The target is a PIN domain-containing protein from Rhodobacterales.

Target sequence: MKAVLDACVLYPTVLREILQGAAAAGLYDPVFSERILREWVLATAKLGADAPATAVGEAATLRAAFPRALTRERPEIEARLLLPDPNDVHVLATAIASGADAIVTFNAQDFPGHVLAAEGIARKPEILFRPPDEGL

Starting nanobody, numbered sequentially rather than by an antibody scheme: EVQLQESGGGLVQAGGSLRLSCAASGRTFGIDEIGWFRQAPGKEREFVAEIFRNGITTYYADSVKGRFTISRDNAKNTVYLQMNSLKPEDTAVYYCAALEWGDPGFDYWGQGTQVTVSS

All structures and effects on binding described here are computed predictions, not measurements.

## Trial 1: F52V/G105S

The F52V/G105S variant's predicted engagement with the target fades sharply relative to the starting design, which remains the template, the best design so far. Phe52 in CDR2 lies against target Ala108, Gln109 and Arg123, whereas Gly105 in CDR3 only grazes target Ala117. The variant cannot be placed reliably on the target. Valine may be too short to replace the aromatic ring, but the paired mutations cannot be judged separately.

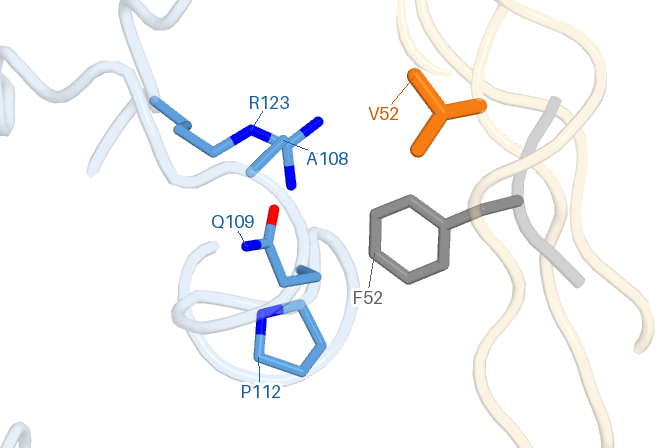
F52V is shown with the old side chain in gray, the new one in orange, and target Ala108, Gln109, Pro112 and Arg123 in blue. Here and below, any dashes link polar atoms that lie close in one sampled model; the text follows the consensus of the predictions, so the two can differ.

## Trial 2: L99V

With L99V in place, the binder is predicted to fall far short of the template. Leu99 in CDR3 merely brushes target Gly113 and Arg123, yet the variant has no dependable binding mode. Such light contacts do not explain the loss; leucine may help shape the loop.

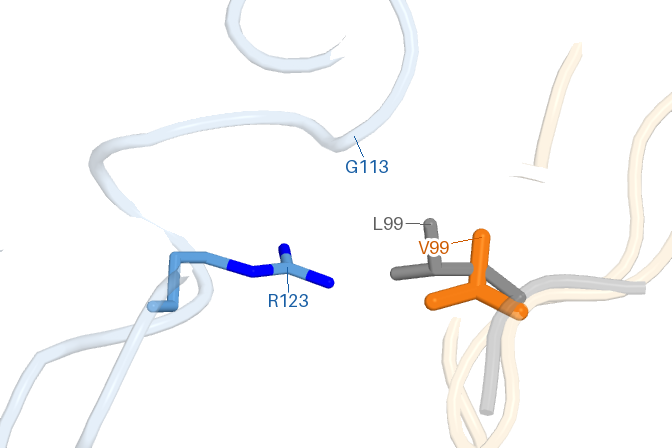
The L99V variant is laid onto the template's pose beside target Gly113 and Arg123.

## Trial 3: G102S

Introduced into this binder, G102S is a setback for predicted binding. The backbone of Gly102 in CDR3 hydrogen-bonds to target Lys124. Serine may disturb this arrangement without offering anything in return, although the variant's placement is too uncertain to tell.

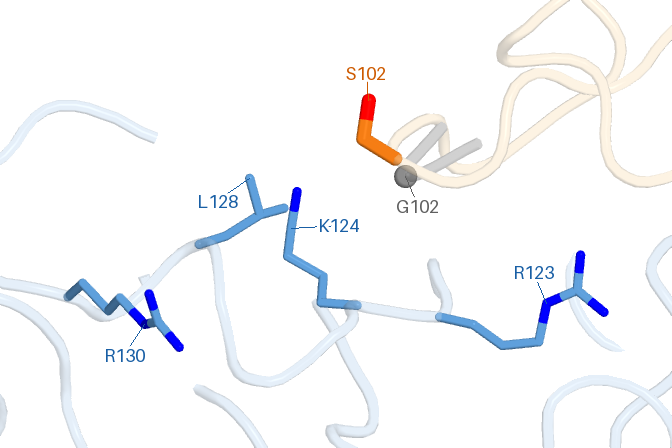
G102S appears with target Arg123, Lys124, Leu128 and Arg130.

## Trial 4: Y59H

When Y59H is introduced into the template, modelled binding declines. Tyr59 in CDR2 rests against target Pro84 and Pro112 and hydrogen-bonds to the backbone of target Gln109. The variant yields no trustworthy complex. Aromatic rings pack well against proline, and the smaller, more polar histidine probably cannot fill both roles.

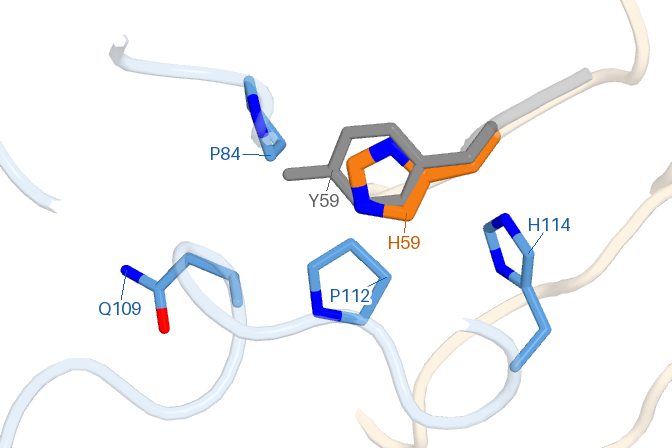
Y59H is shown among target Pro84, Gln109, Pro112 and His114.

## Trial 5: D103A

The D103A variant's engagement with the target is predicted to intensify. Asp103 in CDR3 skims target Ala122, and alanine adds only a light touch on target Arg123. The gain may come from removing a charge that has no partner and is costly to shield from water. D103A joins the template.

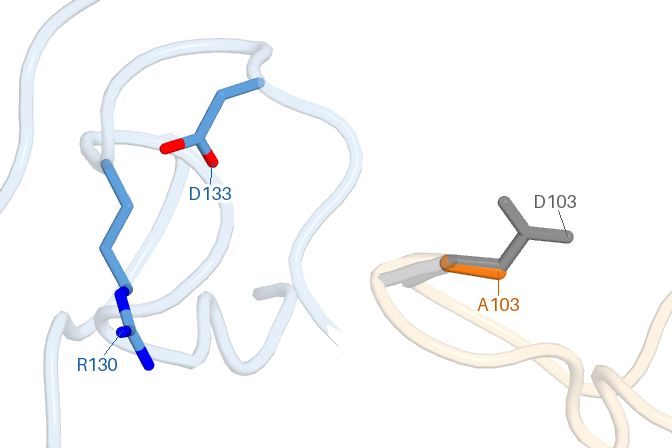
D103A is drawn with target Arg130 and Asp133.

## Trial 6: A103V/G105K

With A103V/G105K in place, the binder is expected to underperform the template. In CDR3, Ala103 lightly touches target Ala122 and Arg123, and Gly105 grazes target Ala117. With the larger side chains, the binder's position becomes uncertain. Either mutation could crowd or reshape the loop.

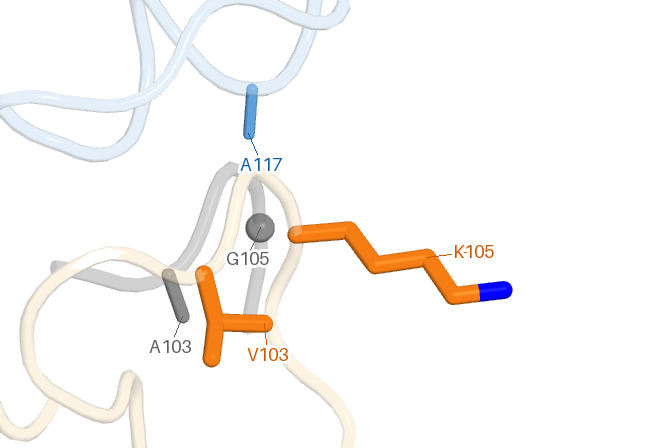
A103V/G105K appears with target Ala117.

## Trial 7: L99D/G102I

In this binder, L99D/G102I is a major setback for computed binding. Leu99 brushes target Gly113 and Arg123, and the Gly102 backbone bonds to target Lys124, but no convincing complex emerges for the variant. A charge replacing leucine or a bulky, branched residue replacing glycine could each distort CDR3.

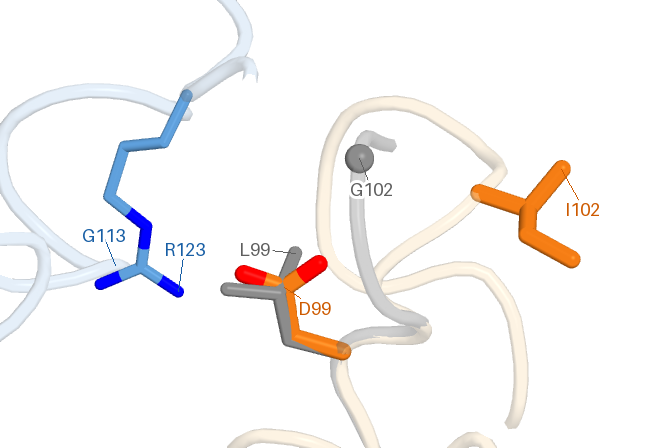
The L99D/G102I variant is superimposed on the template's pose, with target Gly113 and Arg123.

## Trial 8: Y59R

When Y59R enters the template, predicted binding declines steeply, and the variant has no well-defined placement. Arginine can donate hydrogen bonds, but its flexible, charged side chain seems a poor substitute for tyrosine against target Pro84 and Pro112. Together with Y59H, this suggests that the site favors a large, neutral ring.

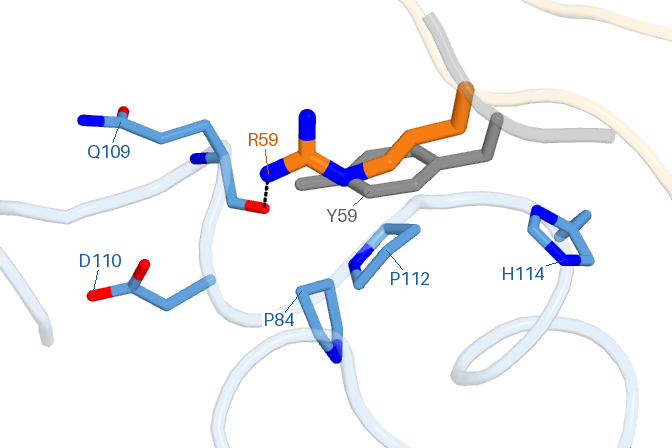
Y59R is shown with target Pro84, Gln109, Asp110, Pro112 and His114.

## Trial 9: N54Y

The N54Y variant's modelled engagement with the target fades. Asn54 in CDR2 just reaches target Gln109, and tyrosine makes no lasting contact. The larger side chain finds no surface to cover, though so small a change in contacts leaves the decline unexplained.

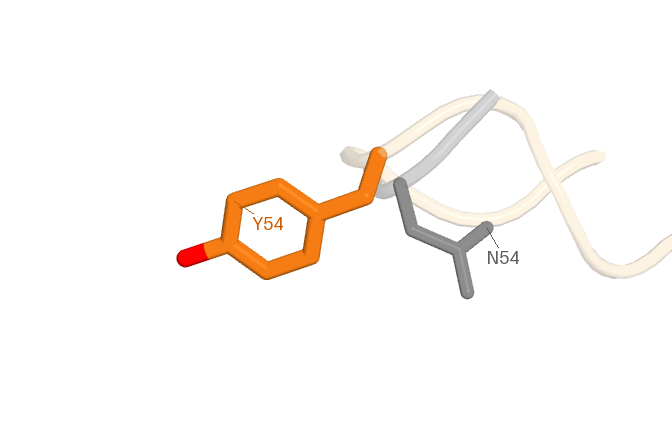
N54Y is shown with the template laid onto the variant's pose and no target residue near enough to draw.

## Trial 10: N54D/G102D

With N54D/G102D in place, the binder is predicted to outperform the template. Asp102 lies against target Lys124 and forms a salt bridge with it, where glycine offers a backbone hydrogen bond. Asp54 gives up the light touch on target Gln109, while binder Glu50 gains a hydrogen bond to the backbone of target Gly113. This trial alone cannot divide the credit, and both mutations are carried forward.

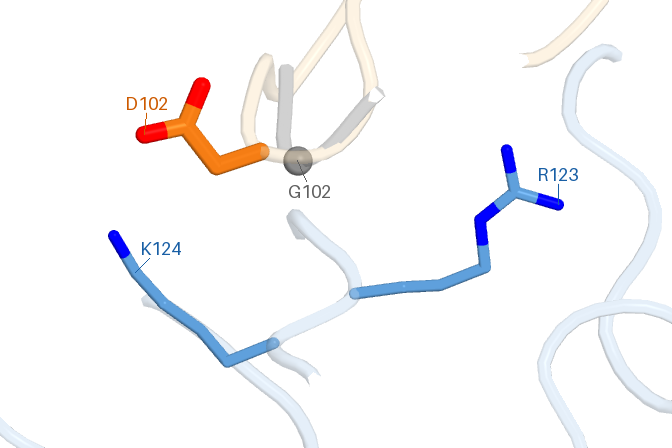
G102D is drawn beside target Arg123 and Lys124.

## Trial 11: D32I/A103D

Introduced together, D32I/A103D is a setback for predicted binding. Asp32 in CDR1 forms a salt bridge with target Arg123, against which isoleucine can only pack. Asp103 makes glancing contact with target Ile121 and Ala122. New packing by binder Tyr59, Leu99 and Trp101 does not compensate. The lost salt bridge may matter, but A103D also undoes an earlier gain.

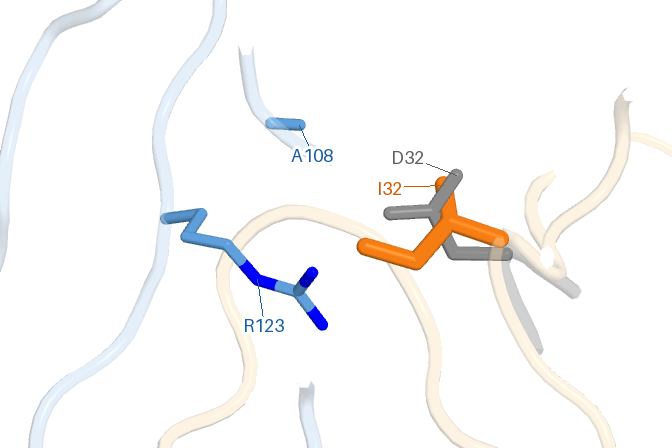
D32I appears with target Ala108 and Arg123.

## Trial 12: D102G

When D102G is introduced into the template, computed binding holds roughly steady. The salt bridge to target Lys124 disappears, and glycine only skims target Ala122, Arg123 and Lys124. The bridge therefore seems to add little. This points to N54D as the likelier source of the gain in trial 10, although its contacts do not show why. The template keeps Asp102.

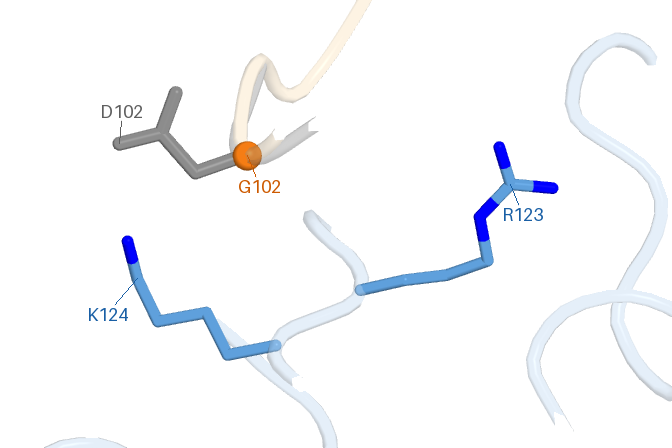
D102G is shown beside target Arg123 and Lys124.

## Trial 13: I31M/I34F

The I31M/I34F variant's engagement with the target is expected to weaken. Ile31 in CDR1 rests on target Leu136, a contact that methionine does not keep. Neither side chain at binder position 34 touches the target consistently here, and binder Phe106 loses its packing against target Ala117. Either the lost hydrophobic contact or added bulk within the nanobody could be responsible.

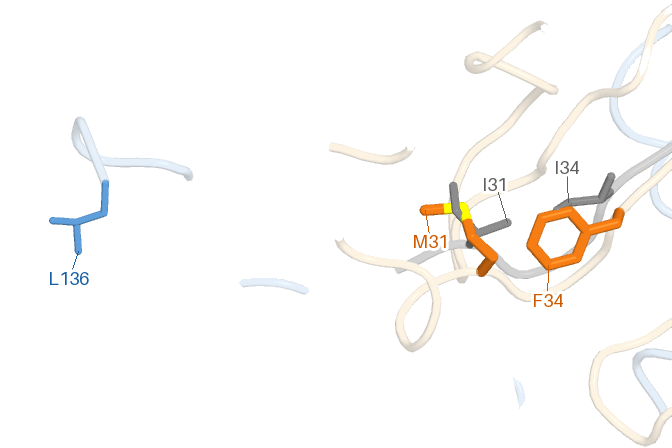
I31M/I34F is drawn with target Leu136.

## Trial 14: F52L

With F52L in place, the binder is predicted to underperform the template. Leucine meets target Ala108 and Gln109, just as phenylalanine does. Since the partners are unchanged, the difference may lie in the fit, with a flat ring covering this patch better than a branched chain.

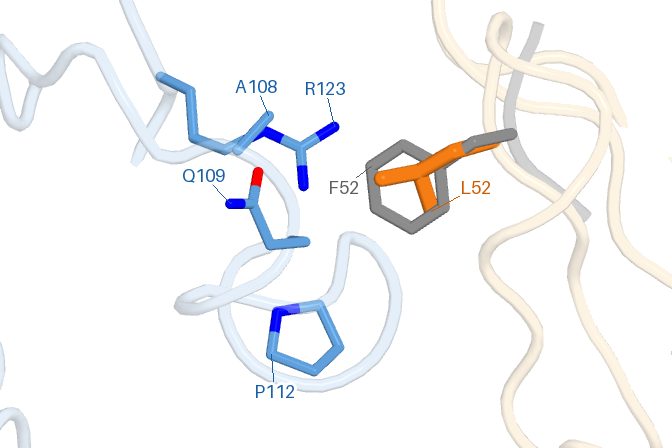
F52L appears among target Ala108, Gln109, Pro112 and Arg123.

## Trial 15: F29V

Introduced into this binder, F29V is an improvement for modelled binding. Phe29 in CDR1 lies against target Asp133, whereas valine meets target Pro132. Proline is plausibly a better neighbor than a carboxylate for a hydrophobic side chain. Binder Asp102 loses its packing against target Lys124 but keeps the salt bridge. F29V joins the template.

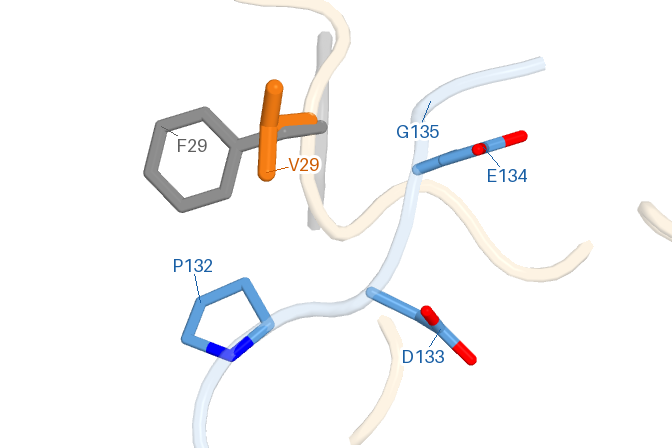
F29V is shown with target Pro132, Asp133, Glu134 and Gly135.

## Trial 16: A103L

When A103L is introduced into the template, predicted binding declines sharply. Like alanine, leucine only grazes target Ala122. Binder Leu99 and Asp102 gain packing, but binder Ile34 loses target Leu136, and binder Glu50 loses its hydrogen bond to the backbone of target Gly113. These scattered changes suggest that the extra bulk shifts how the nanobody sits.

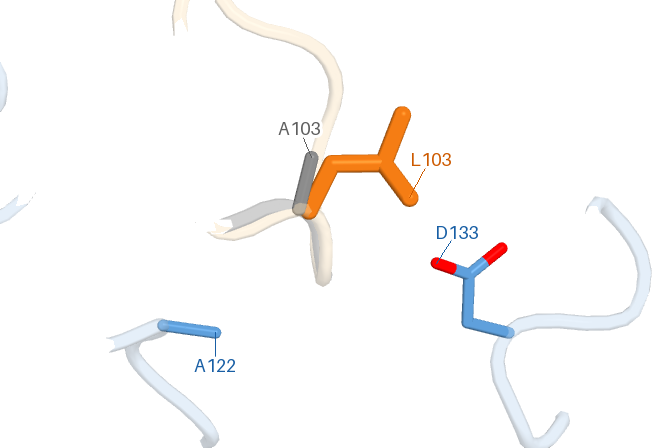
A103L is drawn with target Ala122 and Asp133.

## What the target favors

The best design carries F29V/N54D/G102D/D103A and is predicted to bind far better than the starting nanobody, with moderate confidence in its modelled interface.

Final sequence: EVQLQESGGGLVQAGGSLRLSCAASGRTVGIDEIGWFRQAPGKEREFVAEIFRDGITTYYADSVKGRFTISRDNAKNTVYLQMNSLKPEDTAVYYCAALEWDAPGFDYWGQGTQVTVSS

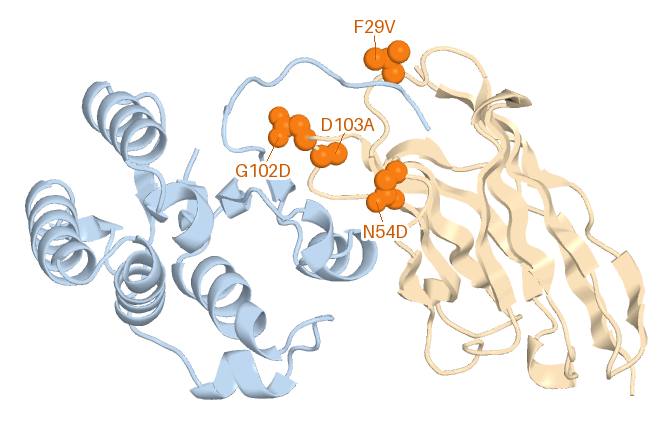
The final complex shows the target in pale blue and the binder in pale orange, with side chains that differ from the start as orange spheres.

The predictions favor aromatic rings in CDR2: Phe52 against target Ala108, Gln109 and Arg123, and Tyr59 against target Pro84 and Pro112. Acidic binder residues supply much of the polar contact. Asp32 and Glu33 pair with target Arg123, and Glu50 hydrogen-bonds to target Gly113 and His114, although none of these acids is tested alone.

Other modelled contacts are untested. Binder Phe47 meets target His114, and binder Arg53 pairs with target Asp133. In CDR3, Trp101 covers target Pro125, Phe129, Arg130 and Pro132, Pro104 lies on target Gly120 and Ile121, and Phe106 rests on target Gly113 and Ala117.

Around these contacts, the predictions favor a binder with valine at 29, leucine at 99, a small neutral alanine at 103 and probably aspartate at 54. Either glycine or aspartate serves at 102. They argue against replacing the rings at 52 and 59, and against tyrosine at 54, valine at 99, serine at 102, and aspartate or bulky leucine at 103.